Reading a mixed greasy and charged patch on a cupin protein, one edit at a time

The target is a cupin domain-containing protein from unclassified Symploca, and the binder is a 90-residue helical minibinder. Cupins are built around a small β-barrel. The site used here is awkward because it mixes surface types: W15, F30, V51 and several prolines want greasy contact, while K32, E21, D25, E56 and E73 carry charge, and N14, Q23 and T24 are polar. A binder has to cover the first group without burying the others unpaired. Everything below, structures and outcomes alike, is computed by a model and not measured, so whether any of these designs really binds is unknown.

Target sequence: MNPDSRIVESDTLNWETWLPEQQTDRGNVFWKTIISSDRTVSQDLTLGLAVIPPGEALHPHQHDQSEVYYILEGTGVMFLGKNEHAVKTGTAIYMPGNALHSLKNTGSKPLQFLYVFATDSFADITYRFNSQAQSNS

Starting binder sequence: SSEEERLEELLRRLTRLVKSGENVEEARSVFRELLREFGPQNSAIINLVPELSIDKSLSEPSRQIYYEIFELFKEAKAGDKKFRLKINNN

This is the structural model for those sequences.
Amino acid sequence: MNPDSRIVESDTLNWETWLPEQQTDRGNVFWKTIISSDRTVSQDLTLGLAVIPPGEALHPHQHDQSEVYYILEGTGVMFLGKNEHAVKTGTAIYMPGNALHSLKNTGSKPLQFLYVFATDSFADITYRFNSQAQSNS
Amino acid sequence: SSEEERLEELLRRLTRLVKSGENVEEARSVFRELLREFGPQNSAIINLVPELSIDKSLSEPSRQIYYEIFELFKEAKAGDKKFRLKINNN
């Protein structure tokens, strides 16, 4: 437990990424977990910072919890269900629970965004990626 | 340990080369050595990659060198199992 974890300087945190075996299904994304009850003195909300490199994506997925993204830098395309939306610095996106969504970096600079879940901890979240669809052919 | 000192030395060299905005081939060579010796899942390498990407102080030439480094990182992560086997079988 971190006794002073209510105020967090994200530049002191380590970047994380998917395991190598998950990369194909999930995409090439880095993140920092900033506020999450398993790491900070907090409840009801999480906060993370993510980076999607140029030409990369967070692949289509869904989870029970509602989520918000806020784009800090870069440009891309957000897919929310069947709908596609251009995003840029200052774009906010709300995903209701179980909404299928993905985010692709279509620019030449890193796509950097905050993400927030309405739950105590990122550990509460089961990510369901659609790229694991079984082949019936 | 000497392994930690070697890692720190290579990371410092890579950072200097990227920030210089010059000599992309030397930067690529140093990063290949980092990947060969420590692997793409090394926590310090994973940390450096996105940290450089968001560094607002990078000039445009430095950003171009960074993108070359990132392509090597992506390639190594895609072949991680084979890459680790090659290192272990030296």
């Amino acid at each position: 437990m971190n006794p002073d974890s209510r105020i967090v300087e994200s530049d002191t945190l380590n970047w994380e990424t998917w395991l190598p075996e998950q990369q194909t299904d999930r995409g090439n994304v880095f993140w920092k977990t900033i506020i999450s009850s398993d790491r900070t003195v907090s409840q009801d909300l999480t906060l993370g910072l993510a980076v999607i490199p140029p030409g990369e994506a967070l692949h289509p997925h869904q989870h029970d919890q509602s989520e918000v993204y806020y784009i800090l830098e870069g440009t891309g395309v957000m897919f929310l269900g069947k709908n596609e939306h251009a995003v840029k610095t200052g774009t906010a996106i709300y995903m209701p629970g179980n909404a299928l969504h993905s985010l692709k970096n279509t620019g030449s600079k890193p796509l950097q965004f905050l993400y927030v879940f309405a739950t105590d901890s990122f550990a509460d979240i089961t990510y369901r990626f659609n790229s694991q669809a079984q082949s019936n052919s | 340990s000497s392994e930690e000192e070697r890692l720190e030395e290579l990371l410092r060299r890579l950072t200097r080369l990227v920030k210089s905005g010059e000599n992309v081939e030397e930067a690529r060579s140093v990063f290949r050595e980092l990947l060969r010796e420590f692997g793409p899942q090394n926590s310090a390498i994973i940390n450096l990659v996105p940290e450089l990407s968001i560094d607002k102080s990078l000039s445009e030439p430095s950003r171009q060198i960074y993108y070359e480094i990132f392509e090597l990182f992506k390639e190594a992560k895609a072949g991680d199992k084979k890459f680790r086997l090659k290192i272990n079988n030296n």

In the starting model, the binder's third helix lays I46, P50 and I54 over target residues including W15 and F30, with N47 and E51 making polar contacts beside them. The fourth helix brings F70 and F73 to F30, and K74 to E56. Each step below edits the running best, which at first is this starting design.

1. The edits are K to V at position 77 and D to V at position 80, both on the binder's fourth helix. K77 hydrogen-bonds to and packs against target Q23, while D80 rests on target P20. Annotation for the binder: the pair is predicted to make it bind the target better, so both edits are carried forward. V77 now touches P20 as well as Q23, and V80 stays on P20. A plausible reason is that two uncharged, greasy side chains suit a proline better than charged ones, though the step can't divide the credit between them.

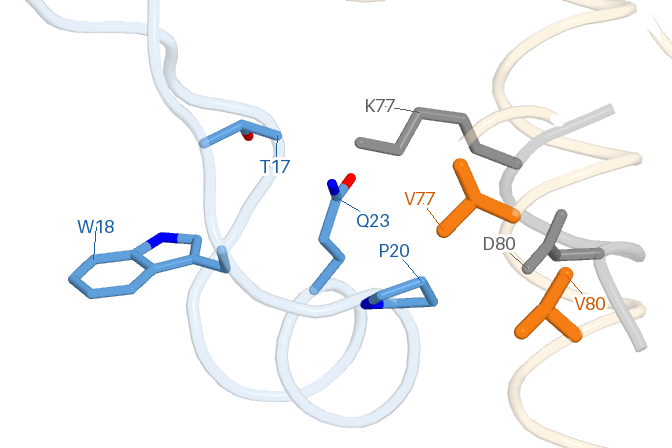
Close-up of K to V at position 77 and D to V at position 80, with the old side chains gray, the new ones orange, and target residues T17, W18, P20 and Q23 blue. Dashes in these pictures mark polar contacts in a single prediction; the text goes by what most predictions agree on, which may be fewer bonds.

2. The edit is P to I at position 50, on the third helix, where P50 packs against target W15 and F30. The I50 variant binds the target worse, probably, so this prediction leaves P50 in the running best. I50 still touches W15 and F30, and K81 gains a hydrogen bond to T24. Elsewhere, I46 loses T17 and V49 loses F30. Those small losses may matter, but the contacts at position 50 itself don't explain the drop.

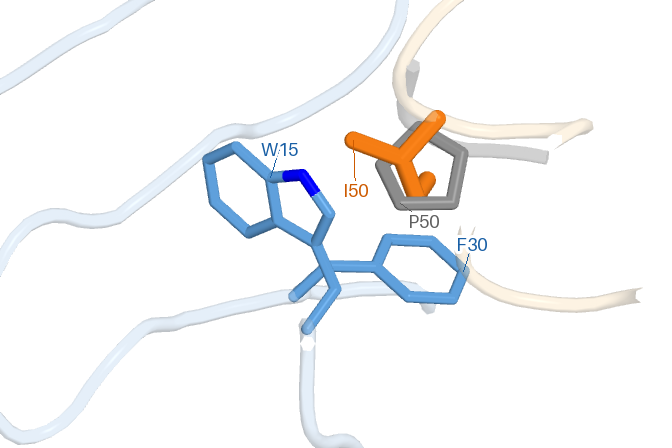
Close-up of P to I at position 50, with target residues W15 and F30.

3. The edit is V to D at position 77, the fourth-helix site filled in step 1, where V77 packs against target P20 and Q23. With D77, the binder likely ranks below the running best as a predicted binder, and V77 stays. D77 keeps no steady contact with the target. The likely reason is that a short, charged side chain is a poor replacement for a greasy one beside a proline.

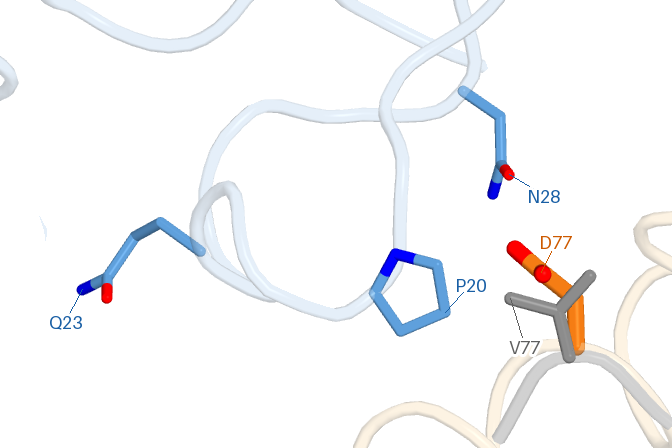
Close-up of V to D at position 77, with target residues P20, Q23 and N28.

4. The edits are K to F at position 56, in a loop, and V to I at position 80, on the fourth helix. K56 forms a salt bridge with target E73, and V80 packs against target P20. Annotation for the binder: this pair is predicted to make it bind the target worse, and neither edit is kept. F56 still lies against E73 but can't pair with its charge, which is a likely part of the cost. I80 keeps P20, and its own share is unknown because the edits came together.

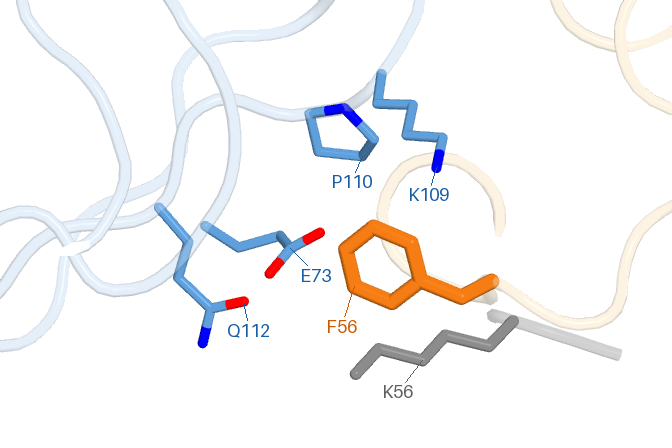
Close-up of K to F at position 56, with target residues E73, K109, P110 and Q112.

5. The edit is V to N at position 77, again replacing the side chain that packs against target P20 and Q23. The N77 variant binds the target about equally, probably; with no predicted gain, V77 remains in the running best. N77 holds both P20 and Q23, and K81 picks up a hydrogen bond to T24. Unlike D, N is polar without being charged, which may be why this site accepts it.

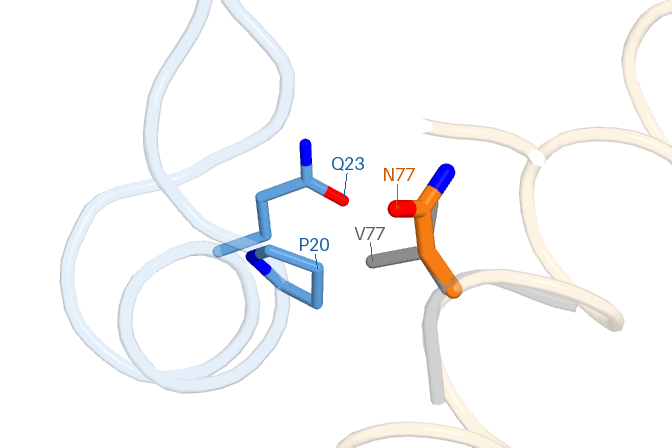
Close-up of V to N at position 77, with target residues P20 and Q23.

6. The edit is Y to W at position 66, on the fourth helix, where Y66 has no steady contact with the target. With W66, the binder likely ranks far above the running best as a predicted binder, and W66 is carried forward. The new side chain packs against target P53. A larger aromatic surface against a proline is the probable source of the gain.

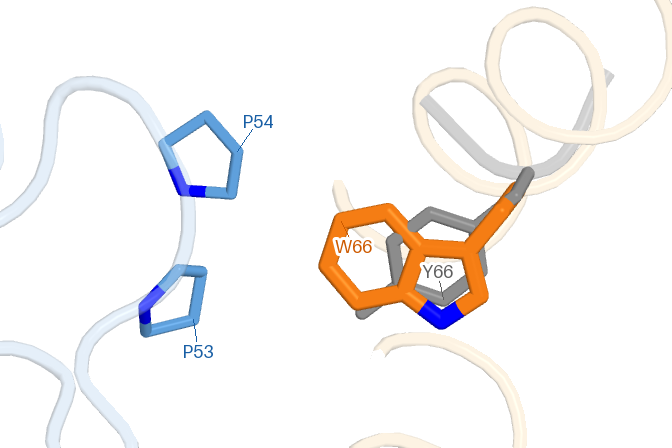
Close-up of Y to W at position 66, with target residues P53 and P54.

7. Four edits arrive together: Q to D at position 41, in a loop; P to I at position 50, on the third helix; and F to Y at position 73 and A to E at position 78, on the fourth. Q41 packs against target P20, P50 against W15 and F30, and F73 against F30, while A78 has no steady contact. Annotation for the binder: the set is predicted to make it bind the target better, and all four edits are kept. D41 stays on P20, I50 adds V51 to its contacts, Y73 keeps F30 and gains a hydrogen bond to Q23, and E78 hydrogen-bonds to T24. The added polar pairing may help, but no single edit can claim the gain. I50 did worse alone in step 2, in a different background.

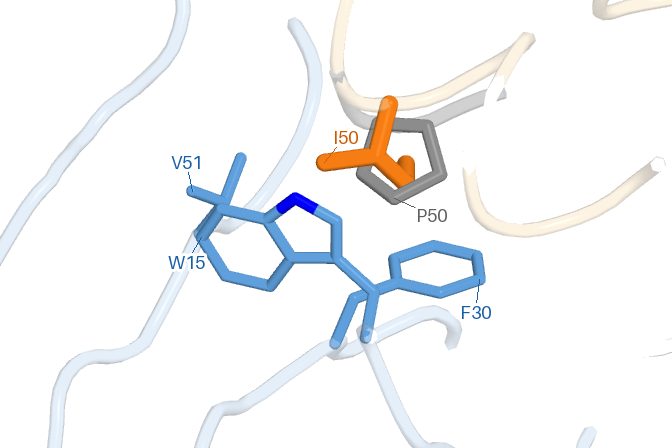
Close-up of P to I at position 50, with target residues W15, F30 and V51.

8. The edit is Y to K at position 73, on the fourth helix, where Y73 hydrogen-bonds to target Q23 and packs against F30. The K73 variant binds the target worse, probably, so the prediction keeps Y73. K73 makes only weak contact with Q23 and F30, and R84 loses its packing on E21. The likely reason is the loss of an aromatic ring next to F30.

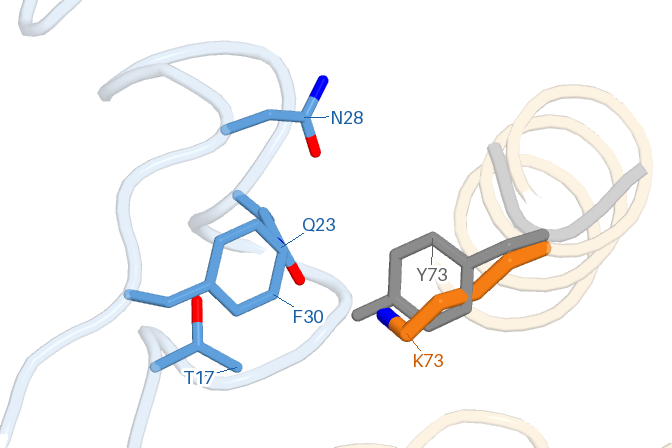
Close-up of Y to K at position 73, with target residues T17, Q23, N28 and F30.

9. The edits are D to V at position 41, in the loop, and I to L at position 50, on the third helix. D41 packs against target P20, and I50 against W15, F30 and V51. With this pair, the binder likely ranks below the running best as a predicted binder, and both old residues stay. V41 and L50 keep the same partners as before, while R84 again loses E21. The contacts at the edited positions don't explain the result, and the pair can't be separated.

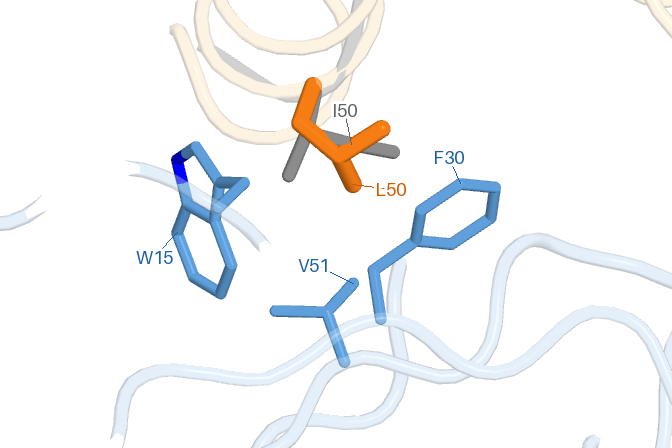
Close-up of I to L at position 50, with target residues W15, F30 and V51.

10. The edit is V to A at position 77, where V77 packs against target P20 and Q23. Annotation for the binder: A77 is predicted to make it bind the target worse, and V77 stays. A77 only grazes the two residues. It is uncharged like V but smaller, so missing bulk is the likely cause.

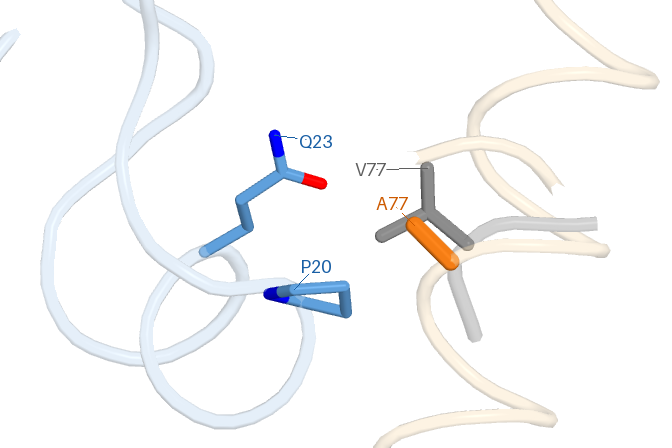
Close-up of V to A at position 77, with target residues P20 and Q23.

11. The edits are I to K at position 54, on the third helix, and W to F at position 66, on the fourth. I54 packs against target W15, V51, P110 and Q112, while W66 now makes only light contact with P53 and P54. The double variant binds the target far worse, probably, and this prediction leaves both positions unchanged. K54 keeps only P110, and F66 has no steady contact. E51 also loses its salt bridge with K32. Putting a charge into a greasy pocket is a likely contributor, though the loss of W66 may share the blame.

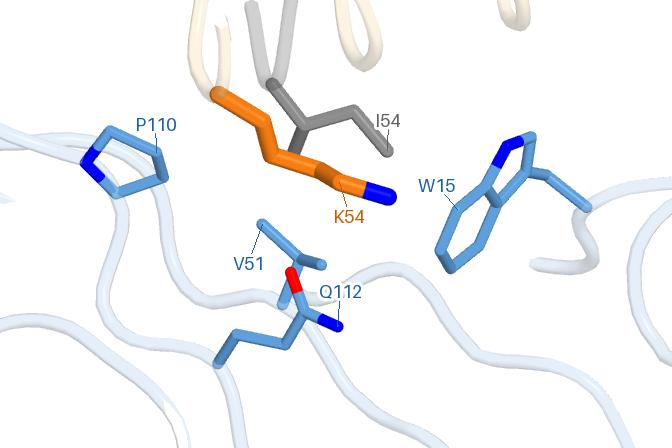
Close-up of I to K at position 54, with target residues W15, V51, P110 and Q112.

12. The edits are N to M at position 47, on the third helix, and F to R at position 70, on the fourth. N47 hydrogen-bonds to target N14 and to the backbone of W15; F70 packs against N28, F30, P53 and E56. With both edits, the binder likely ranks far below the running best as a predicted binder, and neither is kept. The model doesn't place this variant reliably, so no new contacts can be read. M can't replace N's hydrogen bonds and R is a charged stand-in for an aromatic ring; either could be responsible.

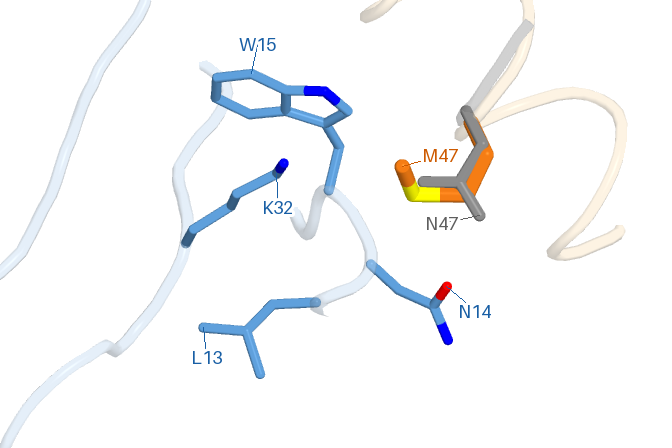
N to M at position 47, with the variant laid onto the earlier design's pose and target residues L13, N14, W15 and K32.

13. The edits are I to H at position 54, on the third helix, and V to S at position 77, on the fourth. I54 covers target W15, V51, P110 and Q112, and V77 covers P20 and Q23. Annotation for the binder: the pair is predicted to make it bind the target far worse, and both old residues stay. Again the modelled placement is too uncertain to give contacts. Both edits swap a greasy side chain for a more polar one, a likely handicap, but their shares are unknown.

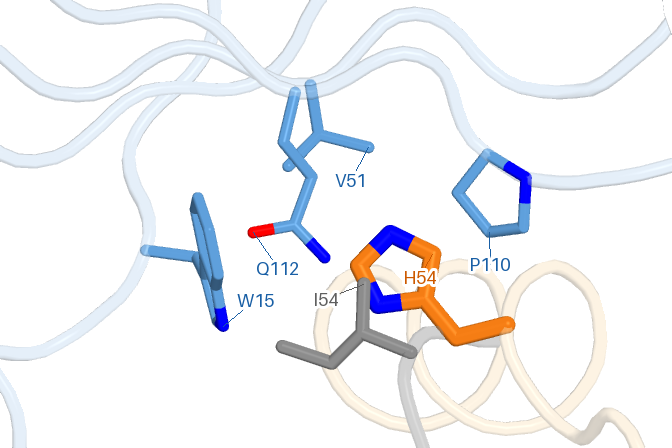
Close-up of I to H at position 54, with target residues W15, V51, P110 and Q112.

14. The edit is F to H at position 70, on the fourth helix, where F70 packs against target N28, F30, P53 and E56. The H70 variant binds the target far worse, probably, so the prediction retains F70. H70 keeps P53 and E56 but loses N28 and F30, while Y73 loses its hydrogen bond to Q23 and R84 its packing on E21. H is aromatic too, but smaller and more polar, which probably makes it a weaker partner for F30.

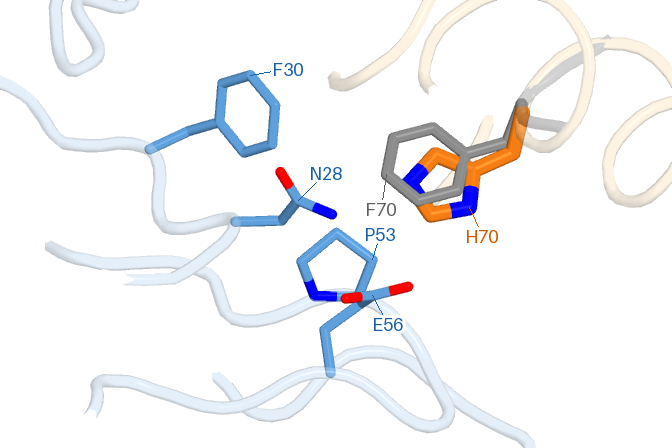
Close-up of F to H at position 70, with target residues N28, F30, P53 and E56.

15. The edits are S to R at position 53 and I to A at position 54, neighbors on the third helix. S53 lightly touches target V51 and P110, and I54 packs against W15, V51, P110 and Q112. With both edits, the binder likely ranks far below the running best as a predicted binder, and neither is carried forward. No trustworthy arrangement emerges for the new side chains. A gives up most of I's greasy bulk, a probable cost, but R53 may contribute as well.

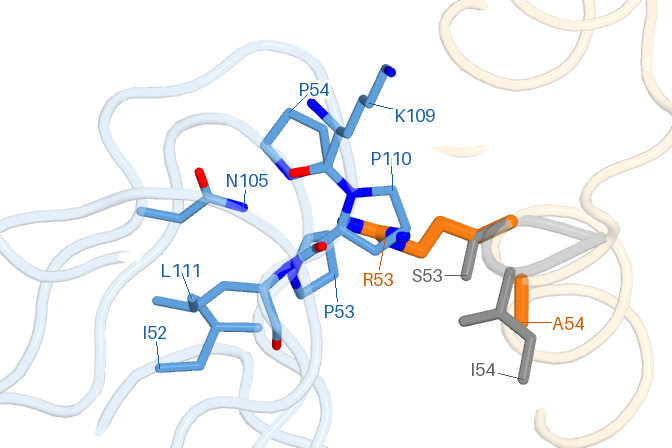
I to A at position 54 and S to R at position 53, with the variant laid onto the earlier design's pose and target residues I52, P53, P54, N105, K109, P110 and L111.

16. The edits are I to M at position 46 and E to Y at position 51, both on the third helix. I46 packs against target W15 and F30. E51 hydrogen-bonds to and packs against W15, and forms a salt bridge with K32. Annotation for the binder: the pair is predicted to make it bind the target far worse, and both old residues stay. M46 actually touches more, adding E16 and T17, whereas Y51 makes only faint contact with D11, W15 and K32. Losing the charge that pairs with K32 is the likelier problem, though the edits weren't tried apart.

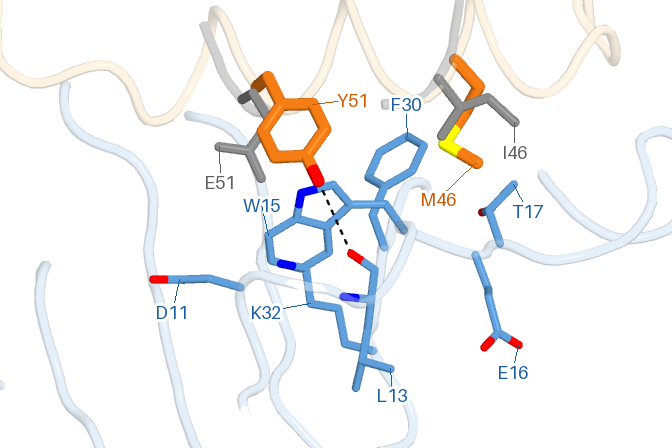
Close-up of I to M at position 46 and E to Y at position 51, with target residues D11, L13, W15, E16, T17, F30 and K32.

17. Four edits come together: E to M at position 51, on the third helix; K to Y at position 56, in a loop; and Y to W at position 67 and K to F at position 81, on the fourth helix. E51 pairs with target K32, K56 with E73, and K81 with D25, while Y67 packs against P54 and hydrogen-bonds to the backbone of S108. The quadruple variant binds the target far worse, probably, and on that prediction none of the edits is kept. The model gives no dependable contacts for it. Three of the edits remove a charge that had an opposite partner, a likely cause, but no one edit can be singled out.

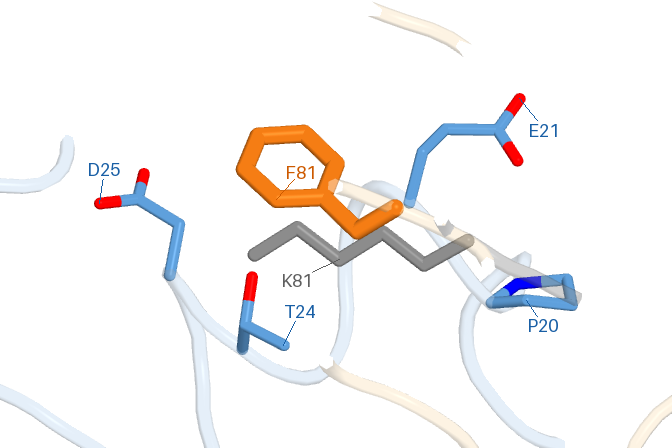
Close-up of K to F at position 81, with target residues P20, E21, T24 and D25.

18. The edit is Y to I at position 67, on the fourth helix, where Y67 packs against target P54 and hydrogen-bonds to the backbone of S108. With I67, the binder likely ranks alongside the running best as a predicted binder, so Y67 stays. I67 has no steady contact with the target. The lost contacts would suggest a penalty, and nothing in the model explains why none appears.

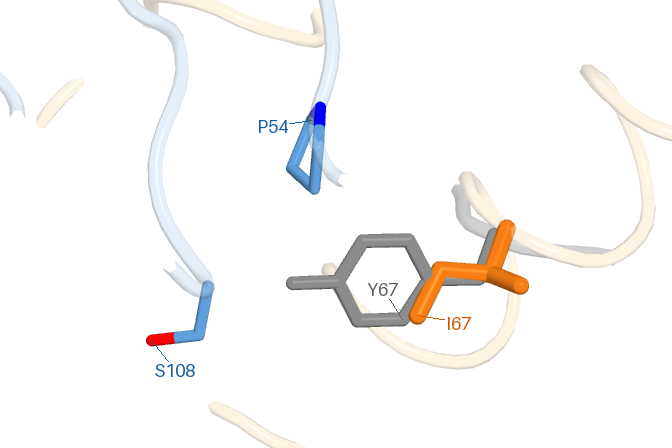
Close-up of Y to I at position 67, with target residues P54 and S108.

The overall best is therefore the design reached at step 7, predicted to bind far better than the start. It differs from the start by D41, I50, W66, Y73, V77, E78 and V80.

Final binder sequence: SSEEERLEELLRRLTRLVKSGENVEEARSVFRELLREFGPDNSAIINLVIELSIDKSLSEPSRQIWYEIFELYKEAVEGVKKFRLKINNN

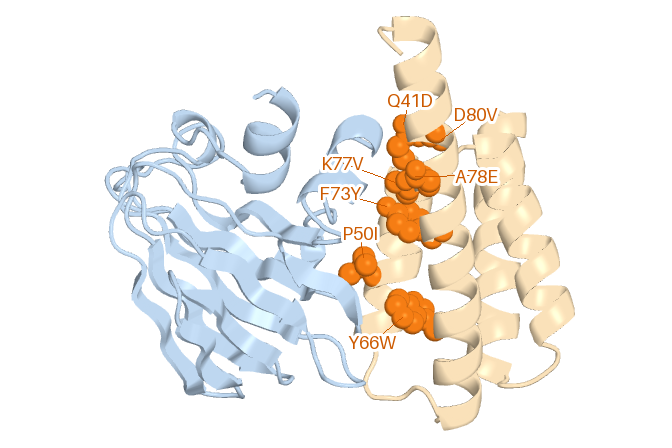
The whole final complex, target pale blue and binder pale orange, with the side chains that differ from the start shown as orange spheres.

What does this target want from a binder? The predictions favor a greasy third-helix face against W15, F30 and V51. I54 looks central: K, H and A there all sit in much weaker variants, though each had a companion edit. Position 50 is less settled, since I fails alone and later succeeds within a group.

On the fourth helix, the clearest demand is F at position 70, because H alone is predicted to be far worse. W at position 66 gives the largest isolated gain, beside P53. Position 73 favors aromatic Y over K. Position 77 wants moderate size without charge: V and N do equally well, while A and D fall behind. Position 67 seems tolerant, at least of I.

Around that core, the predictions favor keeping the charges matched: E51 with K32, K56 with E73, and K81 with D25. Variants that lose these do worse, but always with other edits present. N47, facing N14 and W15, deserves the same cautious respect. The things to avoid are charged or shrunken side chains in the greasy contacts, and greasy replacements where a charge already has its partner.